# Side-chain replacements in a nanobody against a bacterial acyl-CoA thioesterase

The target is a bacterial acyl-CoA thioesterase: MLMAVHRFAYRIPLYETDMGQAVYHGNYFHFFELAREACLREIGFPYPRLVAQKLHLAIVEAHCCYRQSLTYNEEIEIISTILQIKSRSLKFRQQLVKSASGQLATDIHLTMVCINADGKPVALPPEFRAQLEAWQGQAELP

The starting nanobody, numbered sequentially along its chain, is: QVQLVETGGGLVQPGGSLRLSCTASGFTVEDYIMTWYRQAPGKQRELVAVILAGDDRANYTDSVRGRFTISRDNTKNMVYLQMNSLKPEDTAVYYCNVISNKSWGQGTQVTVSS

The two are predicted to dock like this:
Amino acid sequence: MLMAVHRFAYRIPLYETDMGQAVYHGNYFHFFELAREACLREIGFPYPRLVAQKLHLAIVEAHCCYRQSLTYNEEIEIISTILQIKSRSLKFRQQLVKSASGQLATDIHLTMVCINADGKPVALPPEFRAQLEAWQGQAELP
Amino acid sequence: QVQLVETGGGLVQPGGSLRLSCTASGFTVEDYIMTWYRQAPGKQRELVAVILAGDDRANYTDSVRGRFTISRDNTKNMVYLQMNSLKPEDTAVYYCNVISNKSWGQGTQVTVSS
């Protein structure tokens, strides 16, 4: 395990595009979600374990910069890191690059809050927080 | 036309320091996720350091954490790797690249030997 930066590879399928043209800007969130779920799975706390506890990570703030369009059949890579872990929330940074060139196509900051079945904020499960902190500790600079 | 040229390698004693430089042309380093890789004889190329696009956040492989620092100078369009407390196992050819790019430059040789 080299780094606390998660890399997720994906090929843009036809159904994410408008008639084989550019990806609609809202559909980028599908790609970011796939990358986050892969990240959680690989660090040892897959998202279904939250669901089994009747918990969800709700996005409460997103800031997305679209620099380059994406089209059908392009290969991309999403670079994910966690900027902040709080008692009830965490902040992701995800940078989507085109695999052929490394060109940054989209850059997003996401704030997510752990909520229960009633939609109320609750603490991150201790095991989940511990896995996130162990992974993030490899990303912190001196 | 994307070009990256690595410089600053050399022979250094254990415990010494070197600063590697990466000169980029054809693109702006601030807009890309920039990396340093290294390849020791008989080994696969391995990621050493990464710096995010538009951000000074960086990460390192465990064997160099606390000893190496990746940085960039956007005004000179350059990326650096400051290597401190060098060890014989750091001996390798070092390559600068844009993340995901499959084309490699010549690299710069770092040799740590007494």

Every structure here is computed, and each effect reflects a model's assessment of the predicted interface rather than a measurement.

Trial 1. The binder receives p.Val50Tyr/p.Ala53Thr, both in CDR2. Val50 only grazes target Val5, while the Ala53 backbone hydrogen-bonds to target Arg93 and Gln95. Predicted affinity decreases sharply, so the starting design remains the parent, the design on which the next trial builds. The variant cannot be placed reliably on the target. Both new side chains are larger, so crowding is plausible, but either could be responsible.

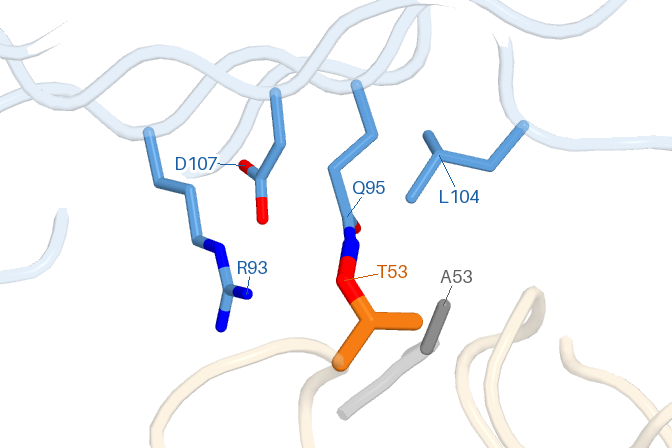
The p.Ala53Thr site, with the old side chain gray, the new one orange, and target Arg93, Gln95, Leu104 and Asp107 blue. Dashes in these pictures mark polar contacts in a single prediction; some don't hold up in repeat predictions, and the text doesn't count them.

Trial 2. The replacement p.Asn59Arg alters a CDR2 residue that rests against target Met3. Predicted affinity increases greatly, and this variant becomes the parent. Arg59 lies against target Ala4, Val5 and Thr81 and hydrogen-bonds to the backbone of Ile82. Arginine probably suits the site because its long aliphatic stem supplies packing while its polar tip reaches a backbone partner too distant for asparagine.

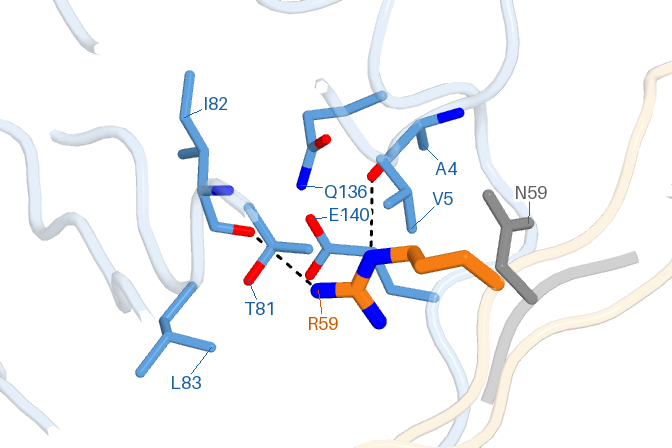
The p.Asn59Arg site with target Ala4, Val5, Thr81 and Ile82.

Trial 3. Next comes p.Arg57Tyr/p.Arg59Asn. Arg57, in CDR2, touches target Leu83 and sits near the like charge of target Arg93; Arg59 holds the contacts just described. Predicted affinity is essentially unchanged, and the parent stays. Asn59 hydrogen-bonds to the target's Ala4 backbone, while Tyr57 meets target Thr81, Leu83, Ala139 and Leu141. Since Arg59 alone is a large improvement, Tyr57 may be offsetting its loss through added packing or reduced repulsion.

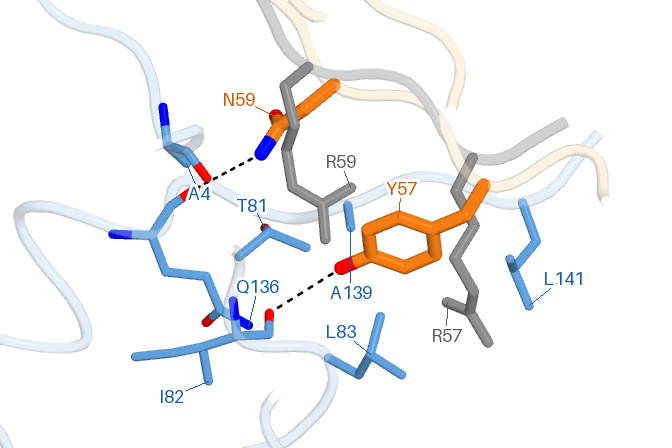
The p.Arg57Tyr/p.Arg59Asn sites with target Ala4, Thr81, Leu83, Ala139 and Leu141.

Trial 4. In p.Tyr32His/p.Arg59Asp, the binder exchanges a CDR1 tyrosine lying on target Gly102 and Gln103, and the arginine that reaches target Ile82. The pair decreases predicted affinity and is dropped. His32 retains only Gln103. Asp59 hydrogen-bonds to the backbone of target Met3, Ala4 and Val5 but misses Thr81 and Ile82. Shorter reach at either position may outweigh the new bonds.

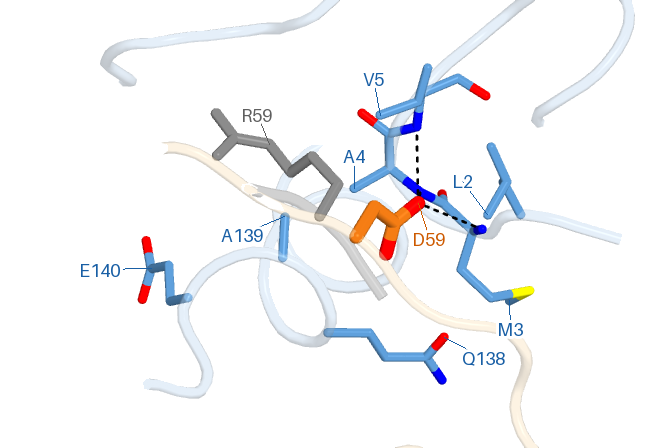
The p.Arg59Asp site with target Leu2, Met3, Ala4 and Val5.

Trial 5. The pair p.Asp31Asn/p.Arg57Val removes two charges. In the parent, CDR1 Asp31 merely brushes target Leu104, and Arg57 touches target Leu83 near Arg93. A large increase in predicted affinity makes this the new parent. Asn31 and Val57 keep the Leu104 and Leu83 contacts, while binder Leu52, Asp62 and Arg65 gain contacts with target Gln95, Leu2 and Gly137, respectively. Relief of repulsion with Arg93 would agree with trial 3, although Asn31 may also contribute.

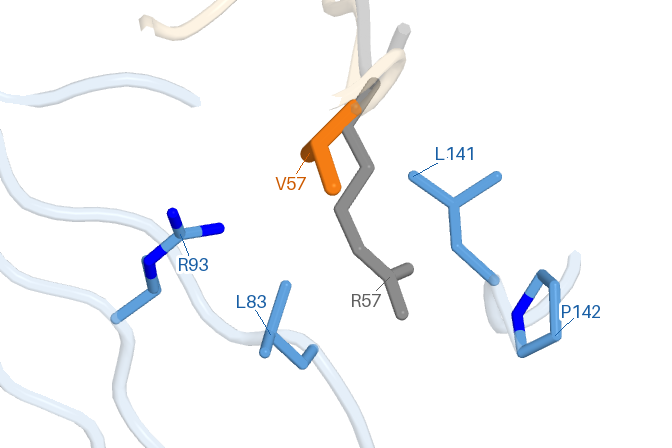
The p.Arg57Val site with target Leu83 and Arg93.

Trial 6. With p.Tyr32Leu/p.Val50Trp, the changes fall on Tyr32, which covers target Gly102 and Gln103, and Val50, which touches target Met3 and Val5. Predicted affinity decreases steeply, and neither is kept. Leu32 contacts only Gln103 and Trp50 only Val5, and the binder's framework Tyr37 loses its hydrogen bond to target Arg7. Tryptophan may be too bulky here, or leucine may substitute poorly for a broad, flat ring.

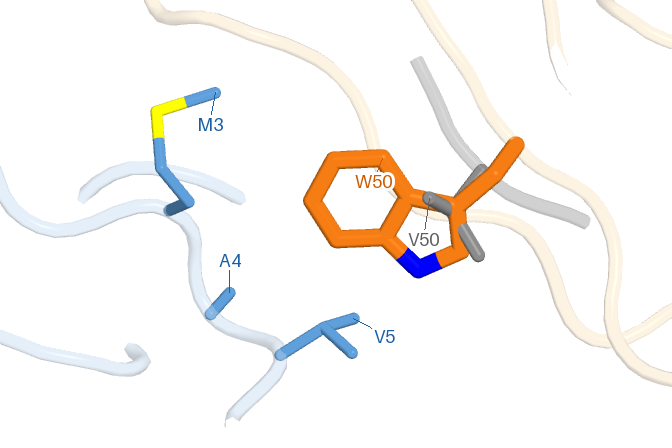
The p.Val50Trp site with target Met3, Ala4 and Val5.

Trial 7. Two side chains shrink in p.Ile33Val/p.Leu52Thr. Ile33, in CDR1, sits against target Ile79, Gln95 and Val97, and Leu52, in CDR2, also touches Gln95. The result is a large decrease in predicted affinity, so the parent stands. No dependable binding arrangement emerges. These residues probably provide nonpolar bulk needed to cover the target's strands, though their roles are not separated here.

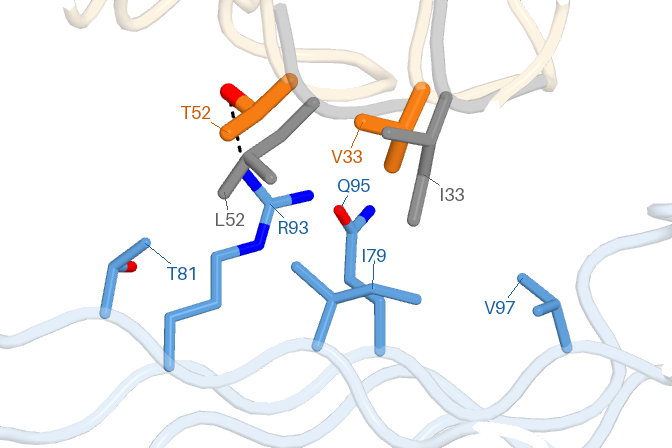
The p.Ile33Val/p.Leu52Thr sites with target Ile79, Gln95 and Val97.

Trial 8. This variant carries p.Arg59Asn/p.Ser100Thr. Arg59 lies along target Ala4 and Val5 and hydrogen-bonds to Thr81 and Ile82; Ser100, in CDR3, hydrogen-bonds to target Glu77 and touches Ser99. Predicted affinity decreases, and the parent is retained. Asn59 reaches only Ala4, whereas Thr100 rests on Glu77 and bonds to the backbone of target Ser99 and Gly102. Given trial 2, losing arginine is the likelier cause.

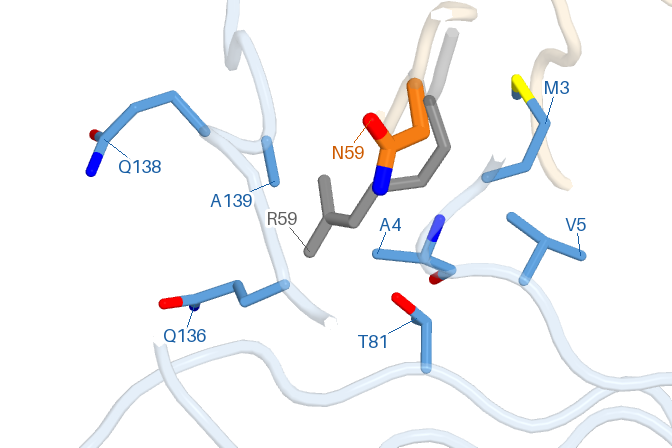
The p.Arg59Asn site with target Ala4, Val5 and Thr81.

Trial 9. Both parts of p.Asn31Gln/p.Ile33Asn lie in CDR1, where Asn31 skims target Leu104 and Ile33 meets target Ile79, Gln95 and Val97. Predicted affinity decreases markedly, and the variant is set aside. Its placement is too uncertain for contacts to be read. A polar amide at position 33 would plausibly be costly to bury against nonpolar residues, but an effect of Gln31 cannot be excluded.

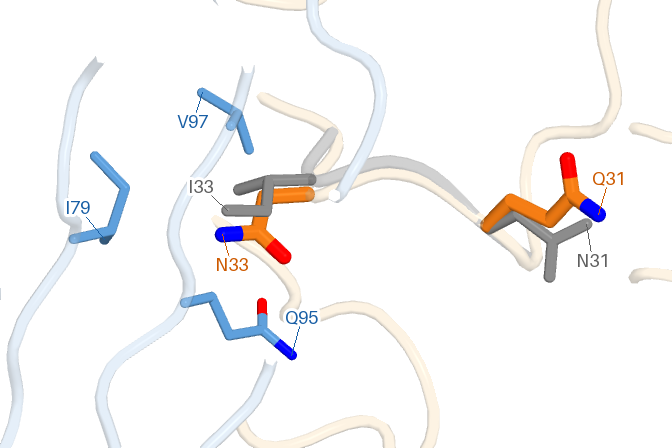
The p.Asn31Gln/p.Ile33Asn variant laid onto the parent's pose, with target Ile79, Gln95 and Val97.

Trial 10. The replacements p.Val50Gly/p.Leu52Gly affect Val50, beside target Met3 and Val5, and Leu52, beside target Gln95. They greatly decrease predicted affinity and are not carried forward. The model finds no convincing complex. Glycine removes the packing surface and makes the backbone more flexible, and either effect could unsettle CDR2.

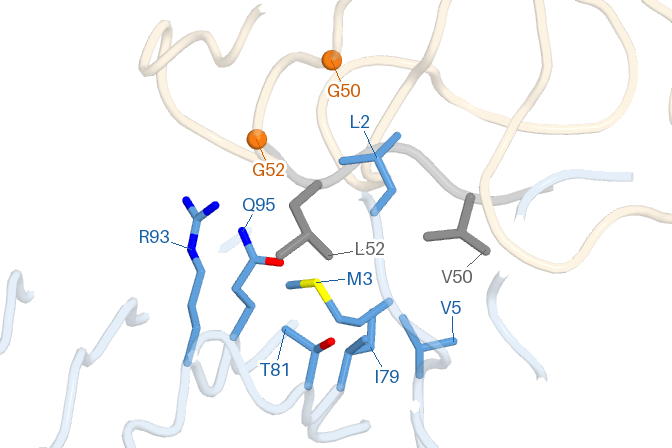
The p.Val50Gly/p.Leu52Gly sites with target Met3, Val5 and Gln95.

Trial 11. On its own, p.Leu52Phe puts an aromatic ring in place of the leucine touching target Gln95. Predicted affinity stays about level, so the parent keeps leucine. Phe52 spreads across target Val5, Ile79, Thr81, Arg93 and Gln95, while binder Arg65 leaves target Gly137. The position appears to have room for a larger hydrophobic group, but the contacts do not explain why wider packing brings no gain.

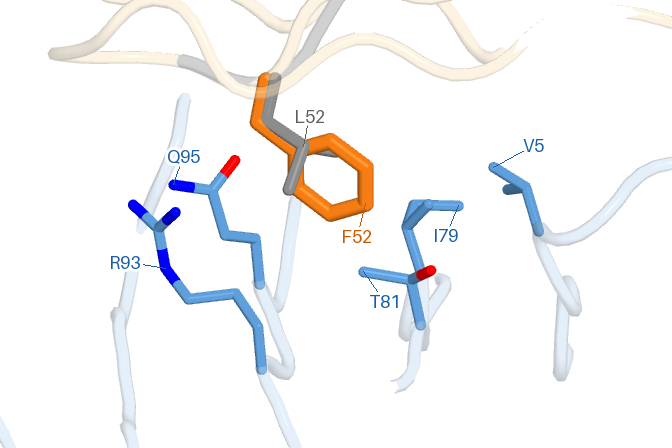
The p.Leu52Phe site with target Val5, Ile79, Thr81, Arg93 and Gln95.

Trial 12. Another single replacement, p.Ile33Tyr, introduces a ring where isoleucine contacts target Ile79, Gln95 and Val97. Here predicted affinity decreases sharply, and Ile33 stays. Tyr33 retains only Ile79, and the binder shifts, losing contacts with target Arg7, Met3 and Leu2. The site seems closely fitted to isoleucine, so that a larger side chain displaces the nanobody.

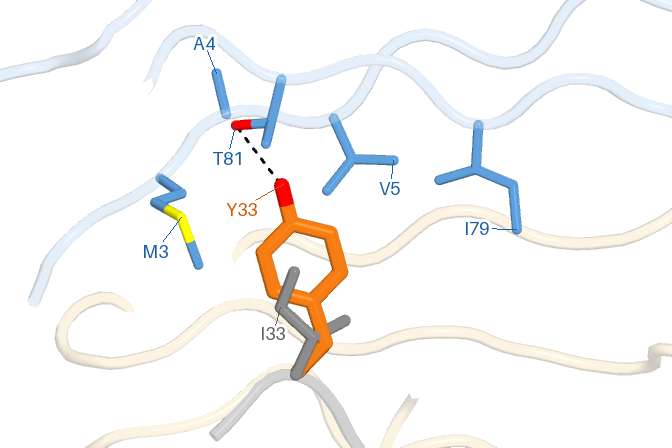
The p.Ile33Tyr site, with the parent laid onto the variant's pose, and target Met3, Val5, Ile79 and Thr81.

Trial 13. In p.Ala53Ser/p.Val57Trp, the outgoing alanine bonds through its backbone to target Arg93 and Gln95, and the valine leans on target Leu83. A large decrease in predicted affinity leaves the parent in place. Both new residues preserve those contacts, although binder Asp62 loses its backbone bond to target Leu2. The contacts explain little; added polarity at 53 or bulk at 57 might be unfavorable.

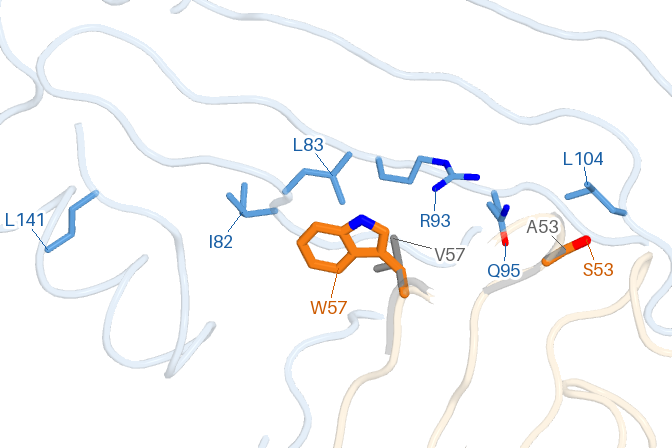
The p.Ala53Ser/p.Val57Trp sites with target Leu83, Arg93 and Gln95.

Trial 14. The pair p.Arg59Ala/p.Ser100Tyr replaces the arginine bonded to target Thr81 and Ile82 and the serine bonded to target Glu77. Predicted affinity decreases strongly, and both are discarded. Ala59 touches only target Ala4. Tyr100 still bonds to Glu77 and meets target Arg7, Ile79 and Val97, but binder Tyr37 loses Arg7, and binder Leu47 and Val50 lose target Met3. Lost reach at 59 and crowding at 100 may both matter.

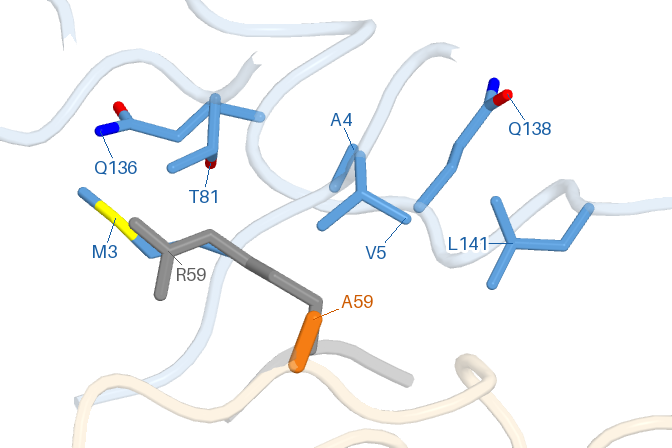
The p.Arg59Ala site with target Met3, Ala4, Val5 and Thr81.

Trial 15. With p.Arg59Leu alone, a nonpolar side chain replaces one that lies on target Ala4 and Val5 and hydrogen-bonds to Thr81 and Ile82. This decreases predicted affinity, so Arg59 remains. Leu59 contacts target Met3, Val5 and Thr81 without hydrogen bonds, and binder Val57 loses target Leu83. Packing alone apparently cannot match arginine's combination of length and a polar tip.

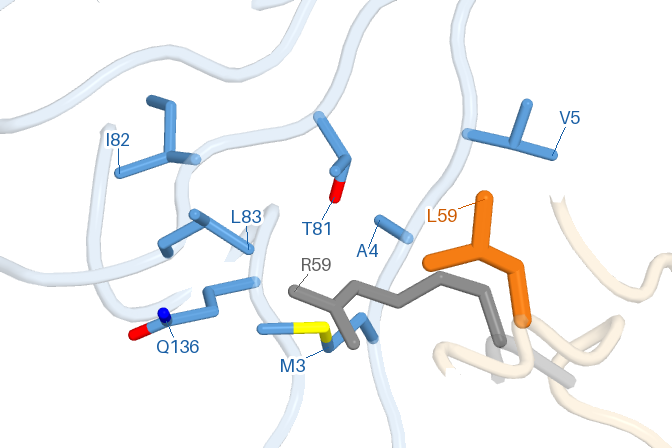
The p.Arg59Leu site with target Met3, Val5, Thr81 and Ile82.

Trial 16. The replacements p.Ala58Asn/p.Ser100Trp involve a CDR2 alanine with no consistent target contact and the serine next to target Glu77 and Ser99. Predicted affinity decreases greatly, and the parent is unchanged. Asn58 also lacks a steady partner. Trp100 covers target Arg7, Glu77, Ile79 and Val97 without bonding to Glu77, and binder Ile33 loses target Gln95. Together with trial 14, this suggests that large rings at 100 disturb neighboring contacts, though neither ring is tested alone.

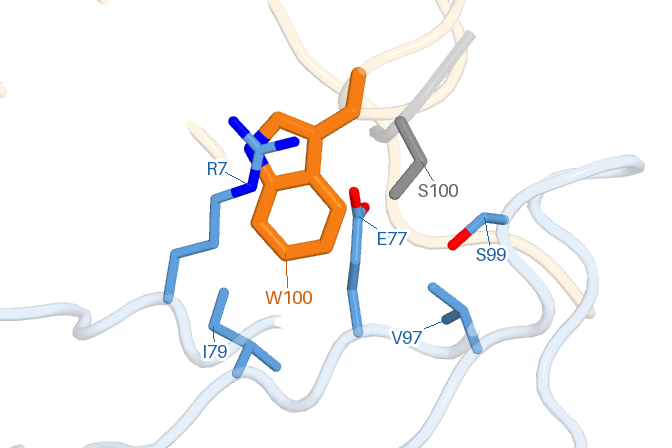
The p.Ser100Trp site with target Arg7, Glu77, Ile79 and Val97.

Trial 17. In p.Gly54Leu/p.Ser100Thr, a CDR2 glycine without a steady target partner changes along with the serine touching target Glu77 and Ser99. Predicted affinity increases, and both replacements are kept. Leu54 settles against target Arg67, Leu104 and Asp107. Thr100 contacts target Glu77, Ser99 and Gly102, bonding to the Gly102 backbone. Leucine probably fills unused space, but neither replacement is isolated. The bond from binder Tyr37 to target Arg7 disappears here too, so it seems dispensable.

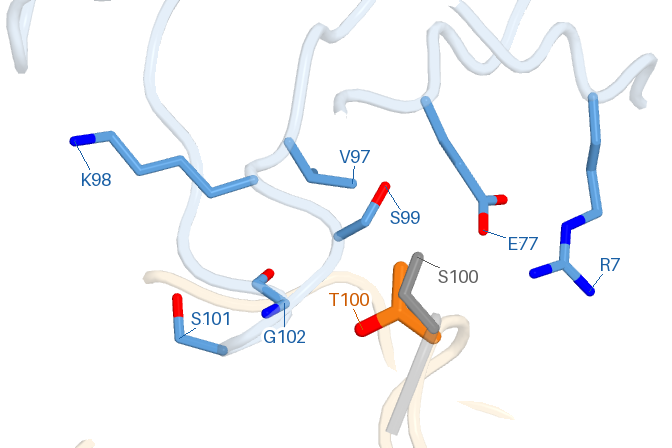
The p.Ser100Thr site with target Glu77, Ser99 and Gly102.

The best design overall comes from trial 17 and carries p.Asp31Asn/p.Gly54Leu/p.Arg57Val/p.Asn59Arg/p.Ser100Thr. Its modelled interface is confident, and its predicted affinity is far above that of the starting nanobody.

Its sequence is: QVQLVETGGGLVQPGGSLRLSCTASGFTVENYIMTWYRQAPGKQRELVAVILALDDVARYTDSVRGRFTISRDNTKNMVYLQMNSLKPEDTAVYYCNVITNKSWGQGTQVTVSS

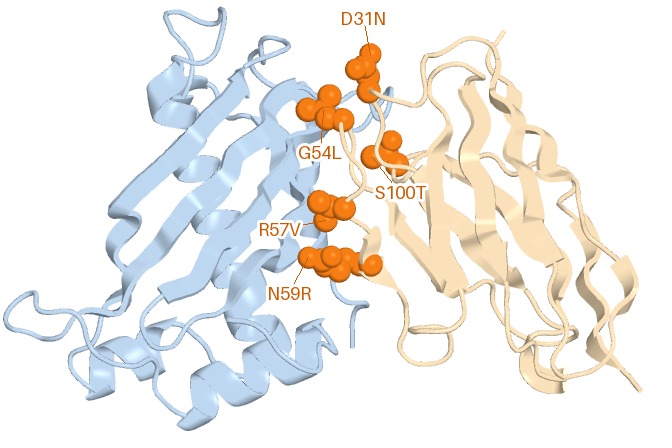
The whole final complex, with the target pale blue, the binder pale orange, and side chains that differ from the start as orange spheres.

The predictions favor a binder that covers this target's strands with well-fitted nonpolar side chains, supported by hydrogen bonds. The clearest preferences are at binder positions 59 and 33. Arginine at 59 spans from target Ala4 and Val5 to Thr81 and the Ile82 backbone, and isoleucine at 33 fits against target Ile79, Gln95 and Val97. Binder position 52 accepts leucine or phenylalanine.

Paired replacements give less certain support to binder Tyr32, Val50 and Ala53, to asparagine at 31, and to leucine at 54 facing target Leu104. They also favor a small hydroxyl-bearing residue at 100 and an uncharged one, such as valine, at 57. That position lies near target Arg93, which forms a salt bridge with binder Asp55.

The predictions argue against shortening Arg59 or placing tyrosine at 33. More tentatively, they disfavor smaller or polar residues at 33 and 52, glycine at 50, large rings at 50 and 100, and a positive charge or tryptophan at 57. Additional contacts do not by themselves increase predicted affinity, so each replacement is best judged by how the whole interface responds.